The target is a cytosolic protein from Granulibacter bethesdensis. Its binding site is a stretch of β-strands bordered by loops, with both hydrophobic and acidic side chains on display.

Target sequence: MPHRARLPMADIPPPSIREQVIVSIFDILRTALPDVRVMRESRADPAVEDAPWLTLLDSGHQAGYDQSGLVTYTLSLGLDGGVAATSDGQLGPALNALYARIISAVMADPGLGGLATGIEESSLSTRQVTAGESTEPLIVFSLDLAVTFLTADGNPWAA

Starting binder, an 81-residue miniprotein: SPLVERLLAQLRAAARRGARAFREKFEEVEAFLLREIAEAGDPARKAQLQKDLQQVLIHEFFQNPGFKRERKAQGLNPDDD

Predicted complex (target, then binder):
């Protein structure tokens, strides 16, 4: 049996539903935004010259239990990004253009092919960070999403 | 730049001490850079200082512990520490 294992000679368990949700959103964004540097969990300070960029961040989840033996998870995902423009006056339109593309891509299938029960936008924060005539006009943002998915209680691989 | 790397290290150290320490250090760093920009005579040095300031502002937006994403998502006051 051919394997691409991290551990020698052992099968790797399949990804959890939680991991599959995050990977699905990451892949959706990479596919929809080929002109944007899309990263996952990047810890480096972003470089202005790499704009536009977008980093997908896992901010944890809340769990809700009911009588069915299923657990409802609300996964908090963050999208931290930056957009450059030729002038300060163009930063708002450039941000809103990228924001619209992000929401359109993510909300095209809020069920994520059956992995999730829904996706909601929870907030957007923005800040212009132009620091003088020698800096490229730049706006940064933090977009928060909530993804709901189900698993069987105690089993992260199955609903 | 080597200067901005040192300033960012100071901001990260302050963030580990908490939100008030970070805010105080950020204000100190911002004021220092604004003064250096105002006093710069060399256009190349002034341009680099403005880029350093921009990098500090980006860092503050994403890394401010008083406004961590988890606390924001829970609706907690970002100034509590």

The binder meets this site mainly through helix 3, where all substitutions lie unless stated otherwise. Residues belong to the binder unless marked as the target's. Each step modifies the parent sequence, meaning the best design so far, and is compared with it. All structures and effects on binding here are computed, not measured.

Q: What does L57→K + F62→H + P65→L do to the interaction with the target?

A: It is predicted to tighten it. K57 keeps leucine's contact with target V129 and adds a hydrogen bond to the target's T130 backbone, as suits a long chain with a polar tip. H62 stays against target D80 and V140, gains target W53, and hydrogen-bonds to the target backbone at G81 and F141. L65 reaches target S125 and S142, whereas proline had no lasting partner. The credit cannot be divided, and all three enter the parent sequence.

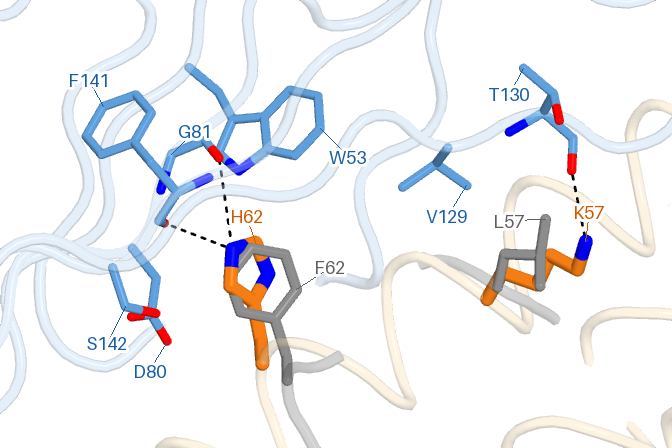
F62→H and L57→K, with old side chains gray, new ones orange, and target residues including W53, D80, V129 and T130 blue. In every panel, a dashed line is a polar contact in that particular model; a bond that most other predictions lack is treated as absent in the text.

Q: Is L65→V + A73→I bad news for binding?

A: No, the prediction is good news. The smaller V65 retains target S142 but gives up target S125. I73 keeps alanine's backbone hydrogen bond to target Q62 and extends its packing from target G60 to target H61 and Q62. That broader contact may help, though neither substitution is tested alone. Both are carried forward.

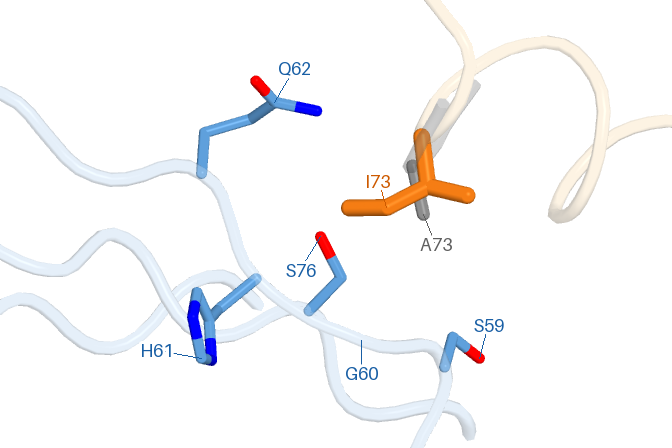
A73→I beside target G60, H61 and Q62.

Q: If Q50→R + I58→L were built, would it beat the parent sequence?

A: Probably not; its predicted binding falls short. Q50 hydrogen-bonds to both the backbone and side chain of S134 in a target loop, while arginine merely rests on target A131. I58 fits among target A47, W53, L138 and V140, but leucine, branched differently, keeps only target W53 and L138. Either loss could explain the decline, and the parent sequence stays.

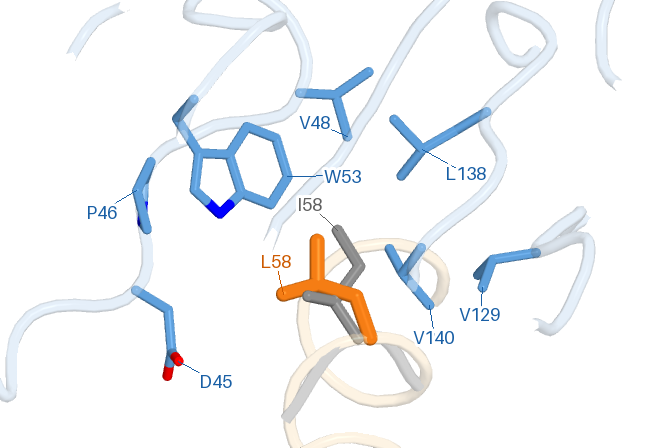
I58→L near target W53, L138 and V140.

Q: How does R12→D + R69→H affect the interaction?

A: The modelled interaction loosens greatly, so the pair is dropped. R12, in helix 1, forms a salt bridge with target D45 that aspartate cannot make. R69 forms salt bridges with both D80 and D144 on the target's strands; the shorter, mostly neutral histidine offers hydrogen bonds to target S59 and D144 instead. Removing positive charge from two acidic spots is the likely cost.

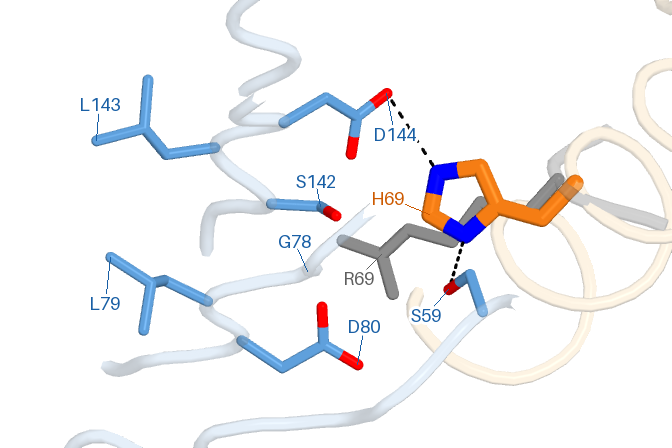
R69→H facing target S59, D80 and D144.

Q: May I ask whether Q54→R + R69→V is bad news for binding?

A: Yes, predicted binding is far weaker, and neither is kept. Q54 hydrogen-bonds to the target backbone at both V129 and E136, spanning the loop, while arginine holds only the second bond. V69 is short and uncharged, so the salt bridges to target D80 and D144 disappear. Both losses plausibly contribute.

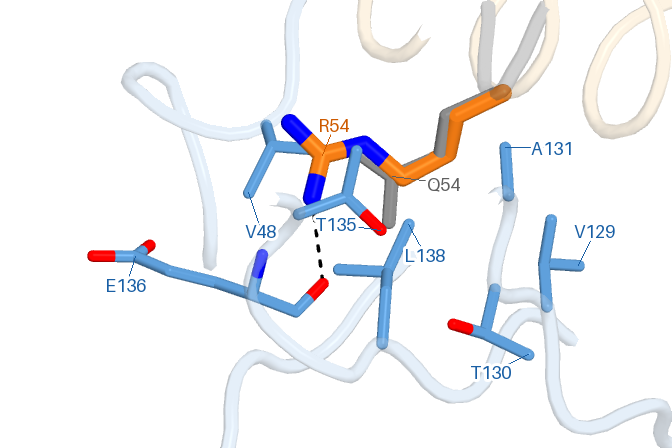
Q54→R beside target V129, T135 and E136.

Q: Would a K51→R + I73→A variant outdo the parent sequence?

A: Probably not; they are expected to be even, and the parent sequence stands. Position 51 only grazes the target loop with either basic residue. A73 loses isoleucine's packing but keeps the backbone bond to target Q62. This suggests that the packing is dispensable, and cautions against crediting isoleucine alone for the earlier gain.

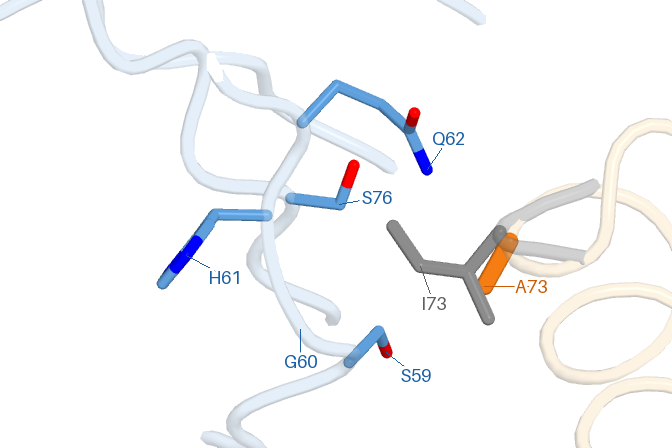
I73→A beside target G60, H61 and Q62.

Q: What happens to the interaction with Q55→R + V65→Q + I73→R?

A: Nothing notable; it is predicted to hold. R55 repeats glutamine's hydrogen bond to the target's D45 backbone and its contact with target A47, and Q65 lies on target S142 as valine does. R73 gives up isoleucine's packing and backbone bond, while R69 loses some packing but retains its salt bridges, which may be what matters. None is adopted.

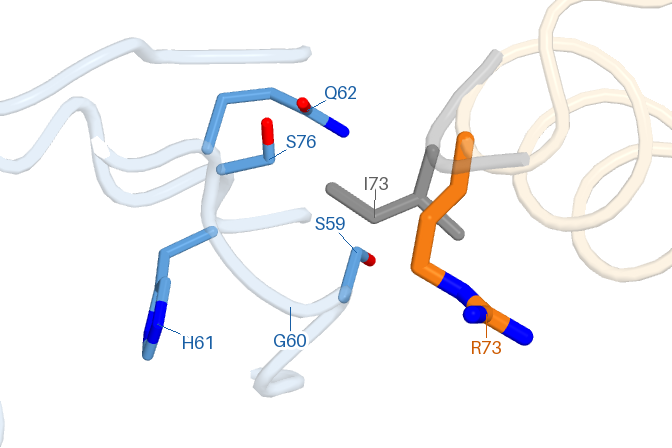
I73→R near target S59, G60 and Q62.

Q: Does R69→S + I73→Q spell bad news for binding?

A: Yes, computed binding weakens, and the pair is set aside. Serine has neither the reach nor the charge to pair with target D80 and D144. Q73 trades isoleucine's contacts for hydrogen bonds to target S76 and the target's S59 backbone. Since other replacements at 73 are tolerated, losing R69 is the likelier cause.

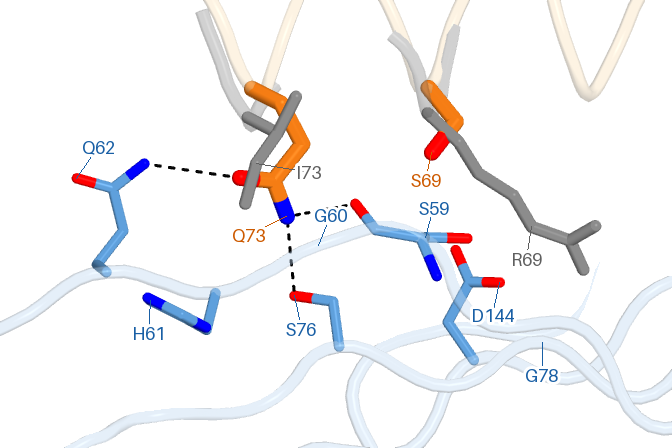
I73→Q and R69→S with target S59, S76 and D144.

Q: Supposing Q55→W + I73→T were made, would it bind better than the parent sequence?

A: Probably not; it is predicted to fall short and is not kept. W55 preserves the bond to the target's D45 backbone and adds contact with target P46. T73 retains target G60 and bonds to the target's S59 backbone, but leaves target H61 and Q62. Meanwhile, L8 and R12 in helix 1 both lose target D45. The bulky tryptophan may disturb that corner, although its effect is not isolated.

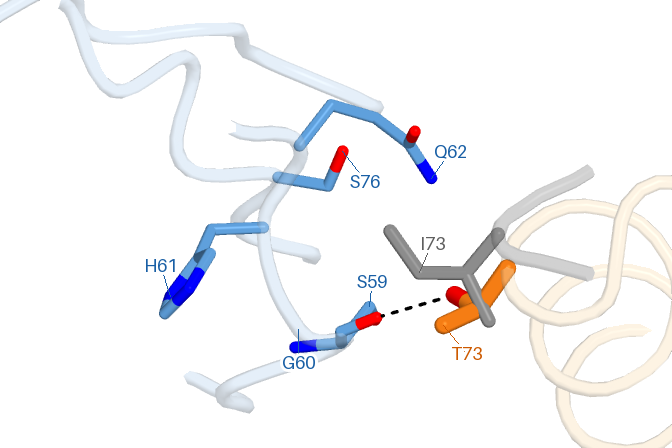
I73→T near target S59, G60 and H61.

Q: What does H62→F + V65→Q do to the interaction?

A: The modelled interaction is about unchanged, and the parent sequence remains. Phenylalanine cannot make histidine's hydrogen bond to the target's F141 backbone, but adds target W53 and G81 to the contacts with target D80 and V140. Q65 still meets target S142. Extra ring packing may offset the missing bond.

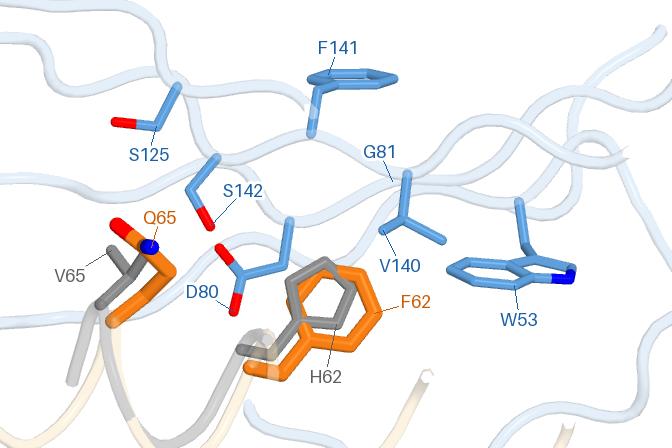
H62→F and V65→Q with target W53, D80, V140 and S142.

Q: Is P43→G + K57→L + V65→A bad news for binding?

A: No, the prediction is neither good nor bad. Position 43 has no stable target contact either way. L57 keeps target V129 but loses the bond to the target's T130 backbone, and A65 only brushes target S142, where valine makes firmer contact. Neither lost contact appears essential. The parent sequence is retained.

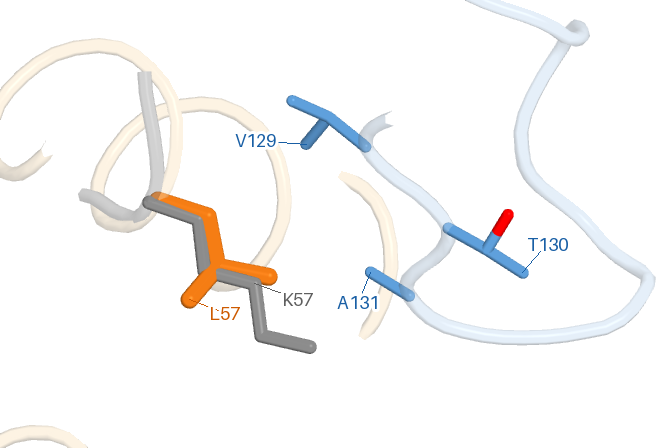
K57→L beside target V129, T130 and A131.

Q: If built, would L53→Q + Q55→L beat the parent sequence?

A: Probably not; predicted binding is level, so neither goes forward. Q53 sits against target A131 just as leucine does. L55 gives up the hydrogen bond to the target's D45 backbone but lies against target D45 and A47. Both positions seem to accept polar or nonpolar side chains of this size.

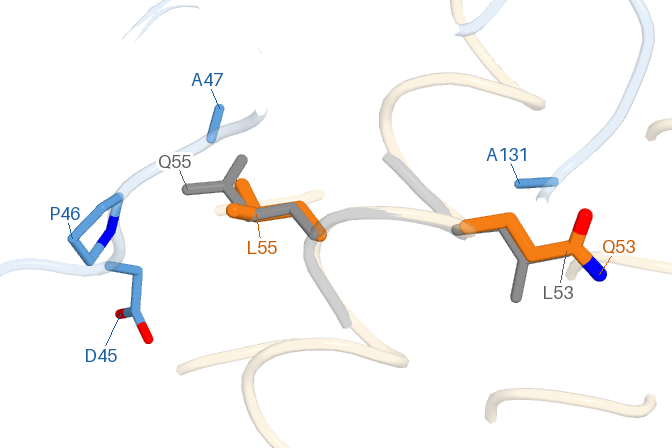
Q55→L and L53→Q with target D45, A47 and A131.

Q: How does L8→H + Q54→Y + Q55→Y change the interaction?

A: It is predicted to loosen sharply, and all three are discarded. Y54 touches more of the target loop than glutamine, yet loses the bond to the target's V129 backbone; Q50 also loses its bond to the target's S134 backbone. Target D45 loses three partners: position 55, and positions 8 and 12 in helix 1. Added aromatic surface apparently cannot make up for these precisely placed contacts.

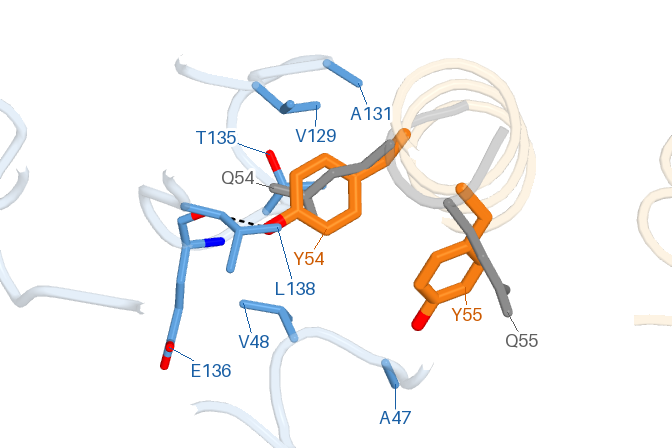
Q54→Y and Q55→Y among target A47, V129, T135 and E136.

Q: May I ask if L53→I + V65→E is bad news for binding?

A: No, the computed effect is about neutral. I53 has only a glancing contact with target A131, where leucine sits closely. E65 keeps target S142 and adds a hydrogen bond to target S125, while Q50 and K57 shed some loop contacts. These changes may cancel, or each may matter little. The parent sequence stays.

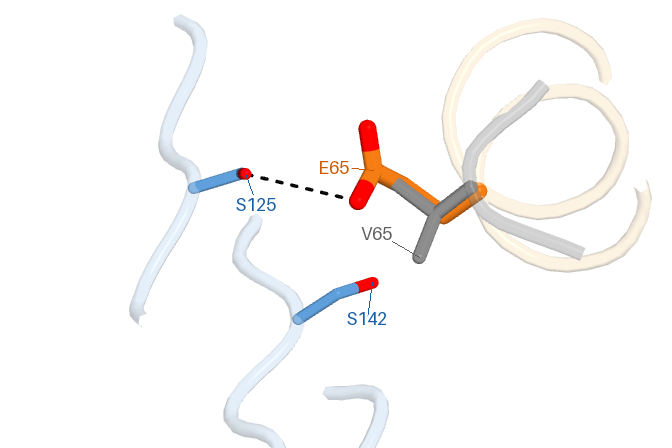
V65→E beside target S125 and S142.

Q: Would an E60→Y + K72→S variant bind better than the parent sequence?

A: Probably not; the prediction is a tie, and neither is adopted. Y60 loses glutamate's salt bridge with target R127, and S72 loses lysine's faint contact with target Q62 and S122. Salt bridges evidently differ in value, and the contacts alone do not explain why this one seems expendable.

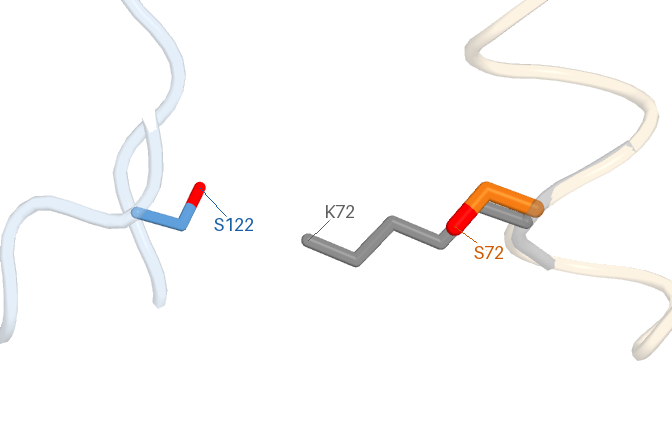
K72→S near target S122.

Q: What does L53→A + I58→V + R69→D do to the interaction?

A: It greatly weakens the modelled interaction, so none is kept. A53 scarcely reaches target A131, and V58 retains target W53 and V140 but loses target A47 and L138. D69 replaces arginine's salt bridges with a negative charge close to target D144, and nearby I73 loses target H61 and Q62. Charge repulsion probably compounds the thinner packing.

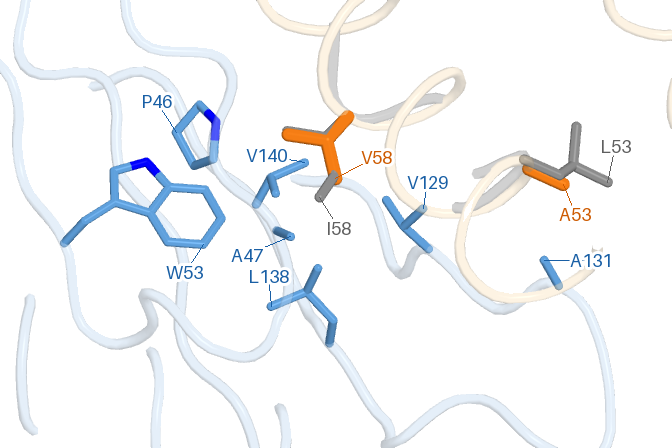
I58→V and L53→A with target W53, A131, L138 and V140.

The best design comes from the second step and carries L57→K + F62→H + P65→V + A73→I relative to the start. It is predicted to bind far better than the starting binder, with a confidently modelled interface.

Final sequence: SPLVERLLAQLRAAARRGARAFREKFEEVEAFLLREIAEAGDPARKAQLQKDLQQVKIHEFHQNVGFKRERKIQGLNPDDD

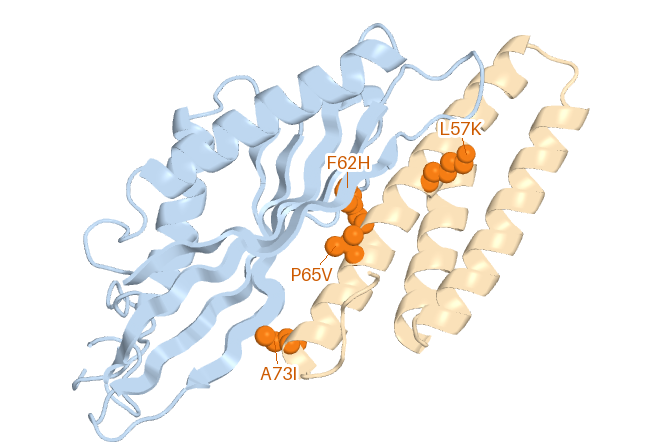
The whole final complex, with the target pale blue, the binder pale orange, and side chains that differ from the start as orange spheres.

For this target, the predictions favor a binder that meets acidic residues with positive charge. The strongest case is arginine at 69, paired with target D80 and D144: every variant replacing it fares worse, though each has other substitutions too. Variants losing the salt bridge from R12 to target D45 also decline. The predictions further favor glutamines at 50 and 54 to hydrogen-bond with the target loop, and isoleucine at 58 to fill the hydrophobic patch around target W53, L138 and V140. Histidine or phenylalanine suits position 62; F61 lies across the target's strands but is never varied.

Positions 53, 57, 60, 65 and 73 appear more forgiving, as does 55 when it is not a bulky aromatic. The changes to avoid, by these predictions, are short or acidic residues at 69, an acid at 12, larger replacements for the loop-binding glutamines, and anything that thins the packing at 58 or separates helix 1 from target D45.